Mutations in an antibody Fv against the mRNA interferase MazF

The target, MazF from Asanoa, possibly one domain of the protein: MRAGTLYIADLGERHIRGAEQVGRRPVLIVHSHDYARIPNLALICPLTSTNRGVPNHVPLVPDAENGLRTPCFVMTEQIRAIDLGYLHRQVGRIGNAVLAEVLTILTERLIARR

The starting Fv: VH: QVQLQESGPGLVKPSETLSLTCTVSGFSIKNAELHWVRQAPGKGLEWLGVILYNGMAYYNTPFTSRLTISVDTSKNQFSLKLSSVTAADTAVYYCARIYKIGFDHWGQGTLVTVSS VL: EIVLTQSPDFQSVTPKEKVTITCRASQSISSKLHWYQQKPDQSPKLLIKHASTLESGIPSRFSGSGSGTDFTLTINSLEAEDAATYYCQQDDGFPLTFGQGTKLEIK

The predicted pose of the binder on its target:
Amino acid sequence: MRAGTLYIADLGERHIRGAEQVGRRPVLIVHSHDYARIPNLALICPLTSTNRGVPNHVPLVPDAENGLRTPCFVMTEQIRAIDLGYLHRQVGRIGNAVLAEVLTILTERLIARR
Amino acid sequence: QVQLQESGPGLVKPSETLSLTCTVSGFSIKNAELHWVRQAPGKGLEWLGVILYNGMAYYNTPFTSRLTISVDTSKNQFSLKLSSVTAADTAVYYCARIYKIGFDHWGQGTLVTVSS
Amino acid sequence: EIVLTQSPDFQSVTPKEKVTITCRASQSISSKLHWYQQKPDQSPKLLIKHASTLESGIPSRFSGSGSGTDFTLTINSLEAEDAATYYCQQDDGFPLTFGQGTKLEIK
């Protein structure tokens, strides 16, 4: 699993409460291969097609490499660990510049600096 | 009980649009992938495409310009439209789901014949 | 696109014999390979998922093995009702693809 890869993932059933994204949808892998070798886990950010206009939602423009058909947004605040068994099918890969933007938001807003 | 059922016209004229609907029940479509698969008479299975609950769709390469799959969550239905059909599009059309792994439930199939 | 090639295309077998059907992928798909049975005029039926996991309700005479590019469906002690066409299908990437099918007849 490489950071920047999009997968179809199963985020759970509709009885999960709160603001968390649920259901089967595309997710972005955000862990490095070397760090996220914790057995059977991946760190992911879900995608949404809804533009809420907030800075922590990073836009993705559809292209041949990322495999998207409509504009989507990476929800960095929805980062979570999931079991690898919930990652199903690879969709594509995002560009390095967009991935760097996502990782910067995660480190500045969600993950403490060194 | 999980059910999927195809409906639509069995005869379509060349150059027109083939339109089918699949009605689903017995499961949460939010946790499933909704697929169309077809089988020409005497031939193998051919995957056409998939739609997710959020409206994102993926199509098999030969169909990207002609195929549209859509979902109507209020009716528990998803649909297939295939434009500019020819005799080569004559097939049994199946809707099927992937809930966790594999096509575990299929509709009964509907034969669509493309003929003048 | 990942191409799946089944072998053989057709096989005629006497009851109670062991049958082996192979599926080869054009690139590694790890264990993301599923097997289906289709009887005449019926929808396909899932038999084996993730190369080796038997679907609920499927008789234990069916088994699957393999990973990477080479996969095998085995039917131990064939029954008359096993006459069907068998398909492998990969779920590793888009587009999803099926093998061309293996038609199995019972003598």
């Amino acid at each position: 699993m490489r950071a920047g890869t999009l997968y179809i993932a199963d985020l759970g059933e509709r009885h999960i409460r709160g603001a968390e994204q649920v259901g089967r949808r595309p997710v972005l892998i955000v862990h490095s291969h070397d760090y996220a070798r914790i057995p059977n886990l991946a760190l992911i950010c879900p995608l949404t097609s809804t533009n809420r206009g907030v800075p922590n939602h990073v836009p993705l423009v559809p292209d041949a490499e990322n495999g998207l058909r409509t504009p989507c947004f990476v929800m960095t605040e929805q980062i979570r660990a999931i079991d690898l068994g919930y990652l199903h099918r690879q969709v594509g890969r995002i560009g390095n510049a967009v991935l760097a933007e996502v990782l910067t938001i995660l480190t500045e807003r969600l993950i403490a600096r060194r | 009980q999980v059910q999927l059922q195809e409906s639509g016209p069995g005869l379509v004229k060349p150059s027109e649009t083939l339109s089918l609907t699949c009605t689903v029940s017995g499961f949460s479509i939010k946790n499933a992938e909704l697929h169309w698969v077809r089988q020409a008479p005497g031939k193998g299975l051919e995957w056409l495409g998939v739609i997710l609950y959020n409206g994102m769709a993926y199509y098999n390469t030969p169909f990207t310009s002609r195929l549209t799959i859509s979902v109507d969550t209020s009716k528990n239905q998803f649909s297939l439209k295939l434009s500019s059909v020819t005799a080569a599009d004559t097939a049994v059309y199946y809707c099927a789901r992937i809930y966790k792994i594999g096509f575990d439930h299929w509709g009964q199939g509907t034969l669509v014949t493309v003929s003048s | 696109e990942i191409v799946l090639t089944q072998s053989p295309d057709f096989q005629s077998v006497t009851p109670k014999e062991k049958v082996t059907i192979t599926c080869r992928a054009s690139q590694s798909i790890s264990s993301k390979l599923h097997w289906y049975q289709q009887k005449p005029d019926q929808s396909p039926k899932l038999l084996i998922k993730h190369a080796s996991t038997l679907e609920s309700g499927i008789p234990s005479r069916f088994s699957g093995s393999g990973s990477g590019t080479d996969f095998t469906l085995t039917i131990n002690s064939l029954e008359a009702e096993d006459a069907a066409t068998y398909y492998c299908q990969q779920d590793d990437g888009f587009p999803l693809t099926f093998g061309q099918g293996t038609k199995l007849e019972i003598k």

The site was a patch of strands and loops, with target R24, R25 and R89 near the nonpolar I8, P26 and V91. Numbering ran sequentially along each chain. Heavy-chain E33 formed salt bridges with target R24 and R89, light-chain D91 also paired with R89, and light-chain F94 lay against target I8, R89 and V91. Structures and outcomes alike were computed, with a model rather than an experiment settling each comparison.

Heavy-chain Y58N with light-chain K32N came out far behind the starting design in the prediction. The tyrosine had rested on target V91, and the lysine had hydrogen-bonded to the backbone of target H88. The variant could not be placed reliably, so neither mutation could be singled out.

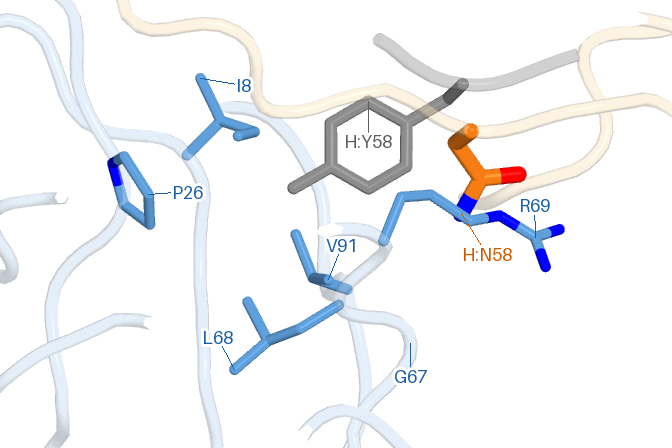
Heavy-chain Y58N, with the old side chain gray, the new one orange and target residues including G67, R69 and V91 blue. Only one of the repeated predictions is pictured each time, with dashes for its possible hydrogen bonds; a bond that most other predictions lack is treated as absent in the text.

Heavy-chain L52D and light-chain D91Y also fell far behind the start. The leucine had covered target P26, and the aspartate had paired with target R89. No dependable pose emerged, but putting a charge against proline and removing a salt bridge were both plausible costs.

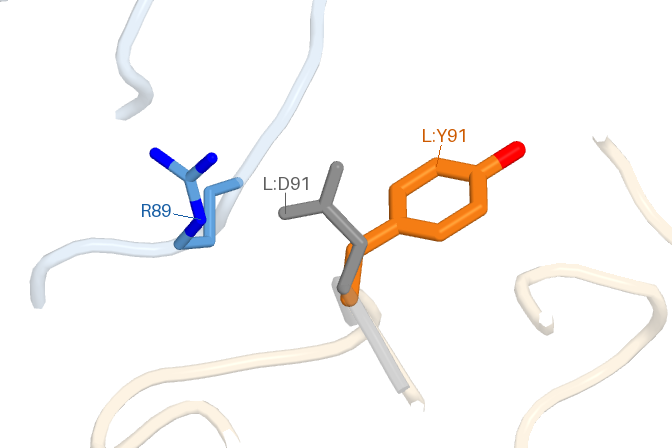
Light-chain D91Y beside target R89, overlaid on the earlier design's pose.

With heavy-chain S28Y and N31S, the design came out behind. In CDR-H1, S28 had made no lasting contact, while N31 had hydrogen-bonded to target E13. Serine may have been too short to keep that bond, though the variant's placement was uncertain.

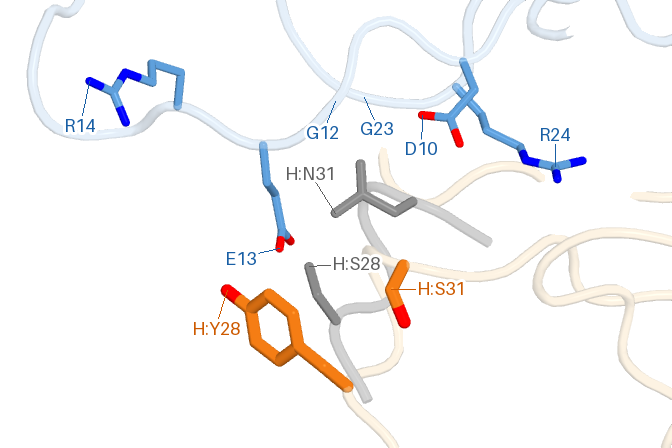
Heavy-chain N31S and S28Y near target D10, E13 and R24.

Heavy-chain K30T with Y58N came out far ahead in the prediction and became the best design so far. Threonine kept the bond between its backbone and that of target R24. Asparagine gave up the tyrosine's contact with target V91 and only grazed G67 and R69. These contacts did not explain the gain, although removing a positive charge near target R24 may have helped. Y58N had now appeared in both a large loss and a large gain, so its partner mutation mattered.

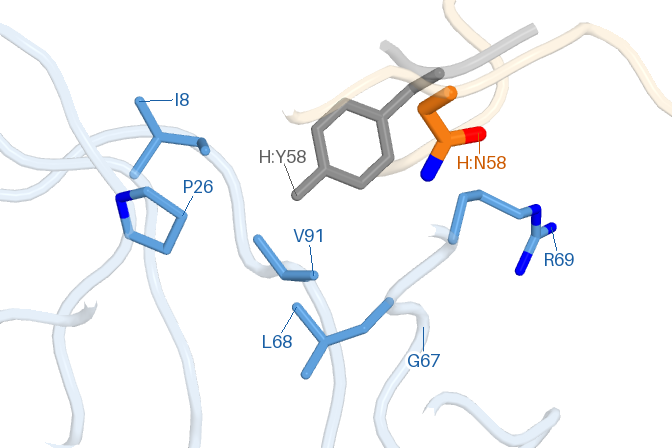
Heavy-chain Y58N among target G67, R69 and V91.

Heavy-chain M56W and light-chain F94Y left the design behind this new best. Tryptophan extended the methionine's contact with target P26 to I8 and V91, while tyrosine reached target I8 and added a hydrogen bond to R89. Heavy-chain Y59 and light-chain D91 also gained packing, but heavy-chain L52 lost target P26. The larger rings may have crowded their neighbours, so that extra contacts brought no predicted benefit.

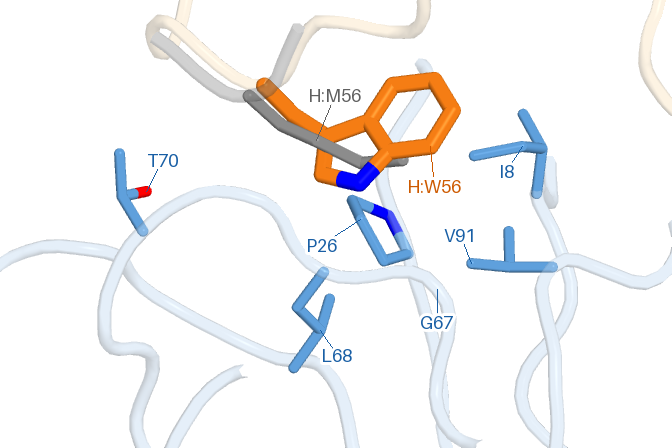
Heavy-chain M56W near target I8, P26 and V91.

Heavy-chain T30K with E33N finished far behind the best design so far. The pose was unresolved, but neutral asparagine could not replace the glutamate's salt bridges to target R24 and R89. Restoring lysine also added positive charge near those arginines, so either mutation could have contributed.

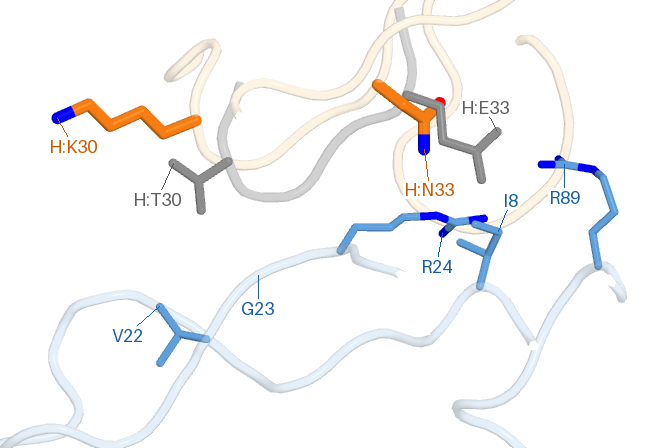
Heavy-chain E33N and T30K near target R24 and R89, overlaid on the earlier design's pose.

Heavy-chain Y99F and light-chain G93D came out behind in the prediction. Phenylalanine kept the backbone hydrogen bond to target R24, and aspartate, like glycine, only brushed target R89 and Q90. Light-chain D91 even gained a backbone bond to R89. The contacts left this loss unexplained.

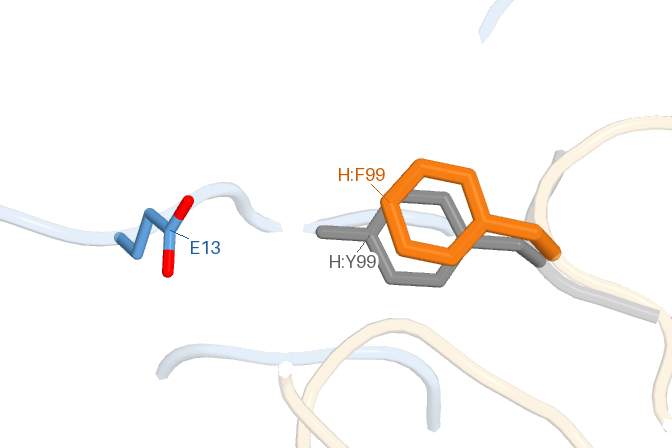
Heavy-chain Y99F beside target E13.

The prediction put heavy-chain L52I with light-chain F94L far behind. The original leucine had sat on target P26 and the phenylalanine on target R89 and V91, and the variant had no trustworthy pose. A flat ring can lie along an arginine in a way leucine cannot, though the altered branching of isoleucine could also have hurt.

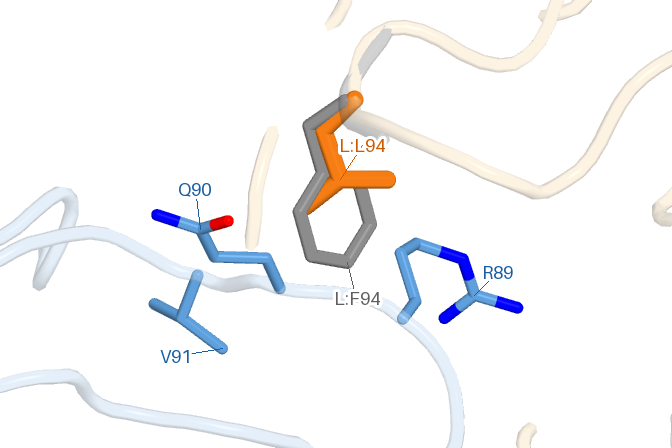
Light-chain F94L near target R89, Q90 and V91, overlaid on the earlier design's pose.

Heavy-chain A57Y with light-chain F94V likewise landed far behind. The alanine had only skimmed target R69 and T70, and the new contacts could not be established. A second large loss on removing the light-chain F94 ring suggested that target R89 and V91 favored an aromatic partner, although neither variant isolated it.

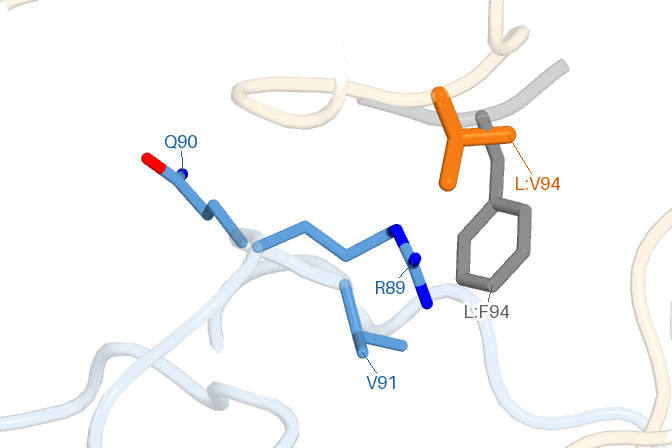
Light-chain F94V near target R89, Q90 and V91.

Heavy-chain N54E and G55N came out ahead, and both were carried forward. In CDR-H2, N54 had offered only a backbone hydrogen bond to target S49. Glutamate kept it and added a salt bridge to target R25 and hydrogen bonds to T48 and the S49 backbone. Its longer reach and negative charge seemed to suit this basic, polar corner. Heavy-chain N55 bonded through its backbone to target T70, where glycine had made no stable contact, so the credit could not be divided.

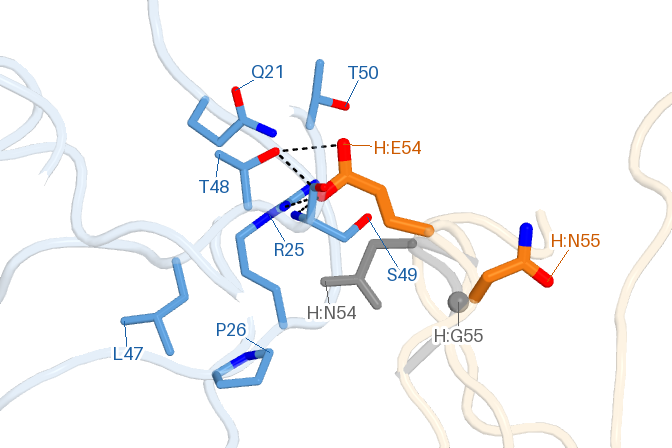
Heavy-chain N54E and G55N near target R25, T48 and S49.

Light-chain D92S with L96F fell far behind the updated best. The aspartate had shared a backbone-to-backbone bond with target Q90, and the leucine had leaned on target R89. Serine could in principle keep such a bond, making crowding by phenylalanine the likelier cause, but there was no reliable pose to check.

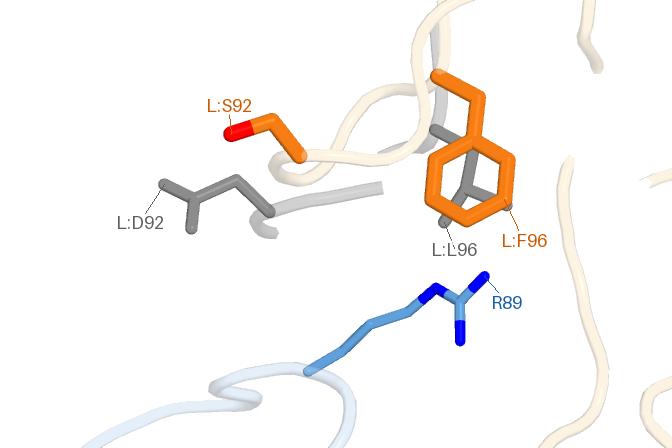
Light-chain L96F and D92S beside target R89.

Heavy-chain E54N and N58S came out far behind in the prediction. Returning to asparagine removed the salt bridge to target R25 and the side-chain bonds to T48 and S49, leaving only the backbone bond. In the best design so far, heavy-chain N58 had come to pack against target R69 and bond to the G67 backbone, whereas serine scarcely reached R69. Shortening both side chains probably weakened both sets of modelled interactions.

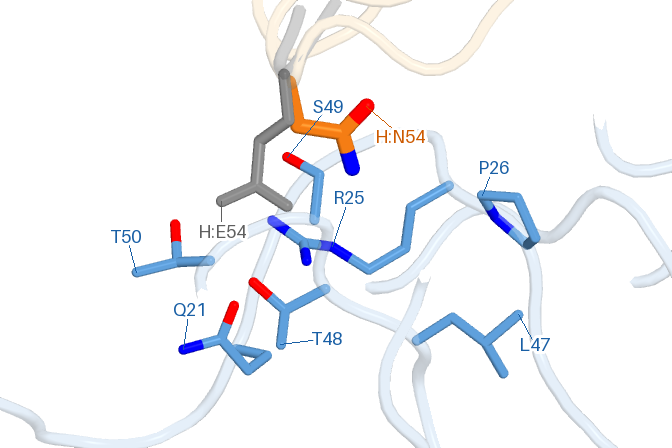
Heavy-chain E54N near target R25, T48 and S49.

Heavy-chain Y99H with light-chain D92Y came out about level and was not kept. The backbone bonds to target R24 and Q90, respectively, survived, which probably explained the tolerance. Light-chain K32 lost its bond to target H88 without an evident net cost.

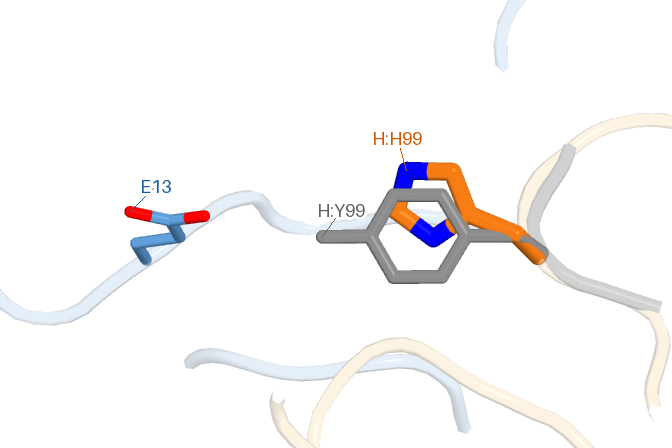
Heavy-chain Y99H beside target E13.

Heavy-chain L52M and A57K roughly tied with the best design so far, which stayed in place. Methionine lay against target I8 instead of R25 and P26, and lysine, like alanine, barely met target R69 and T70. Heavy-chain E54 gained a bond to target S49, and heavy-chain M56 gained contact with T48. One nonpolar arrangement apparently substituted for another.

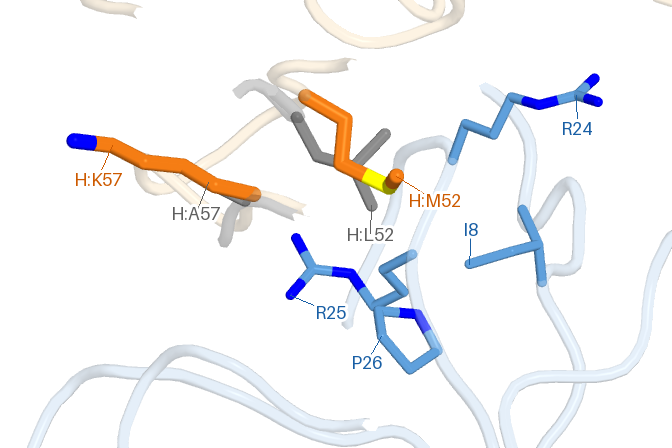
Heavy-chain L52M and A57K with target I8, R25 and P26.

Heavy-chain K100E with light-chain L96F ended far behind. The lysine had bonded through its backbone to target R24, and the leucine had contacted target R89. As with the earlier L96F variant, no firm pose was found. That pointed toward excess bulk beside R89, without clearing K100E.

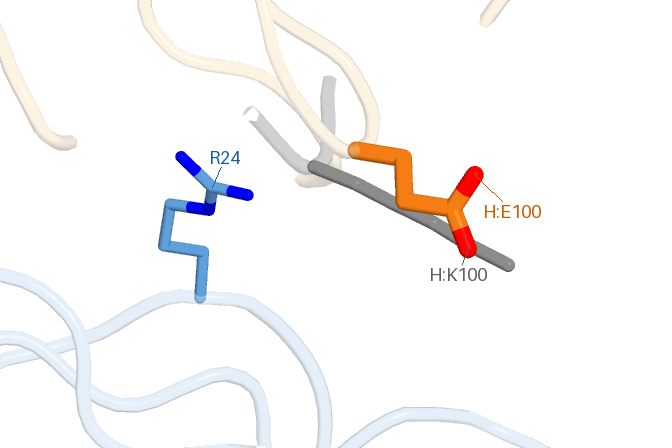
Heavy-chain K100E beside target R24.

The best design overall carried heavy-chain K30T, N54E, G55N and Y58N with an unchanged light chain. It came out far ahead of the start in the prediction, with a confidently modelled interface.

The final Fv: VH: QVQLQESGPGLVKPSETLSLTCTVSGFSITNAELHWVRQAPGKGLEWLGVILYENMANYNTPFTSRLTISVDTSKNQFSLKLSSVTAADTAVYYCARIYKIGFDHWGQGTLVTVSS VL: EIVLTQSPDFQSVTPKEKVTITCRASQSISSKLHWYQQKPDQSPKLLIKHASTLESGIPSRFSGSGSGTDFTLTINSLEAEDAATYYCQQDDGFPLTFGQGTKLEIK

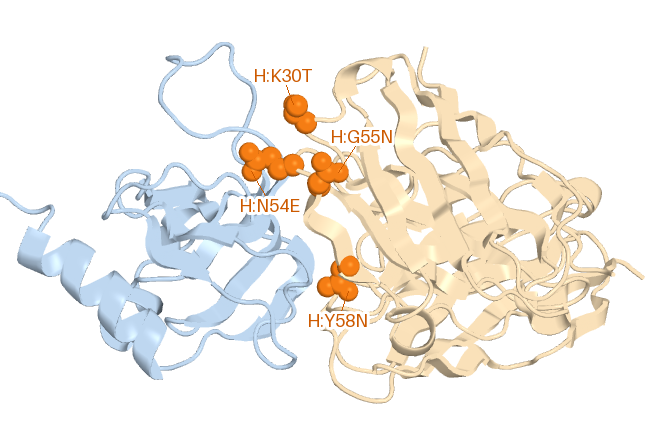
The whole final complex, with the target pale blue, the binder pale orange and side chains that differ from the start as orange spheres.

The predictions favored acidic side chains placed to meet the target's arginines: heavy-chain E33 for R24 and R89, heavy-chain E54 for R25, and light-chain D91 for R89. Around these they favored nonpolar packing, with heavy-chain L52 and M56 on target P26, light-chain F94 on R89 and V91, and light-chain L96 on R89. Neutral polar residues completed the interface, with heavy-chain T30 at target R24, N31 at E13, N55 at T70, and N58 at G67 and R69. Heavy-chain position 99 and light-chain position 92 bonded through their backbones and tolerated some substitution.

Because mutations came in pairs, the cautions remained inferences. The predictions disfavored removing the salt bridges, replacing the light-chain F94 ring with an aliphatic side chain, enlarging light-chain L96 or heavy-chain M56, and keeping lysine at heavy-chain position 30. Negative charge alone was not enough, since variants with heavy-chain L52D, heavy-chain K100E or light-chain G93D all fell behind. Acids were favored where they reached an arginine and left the packing intact.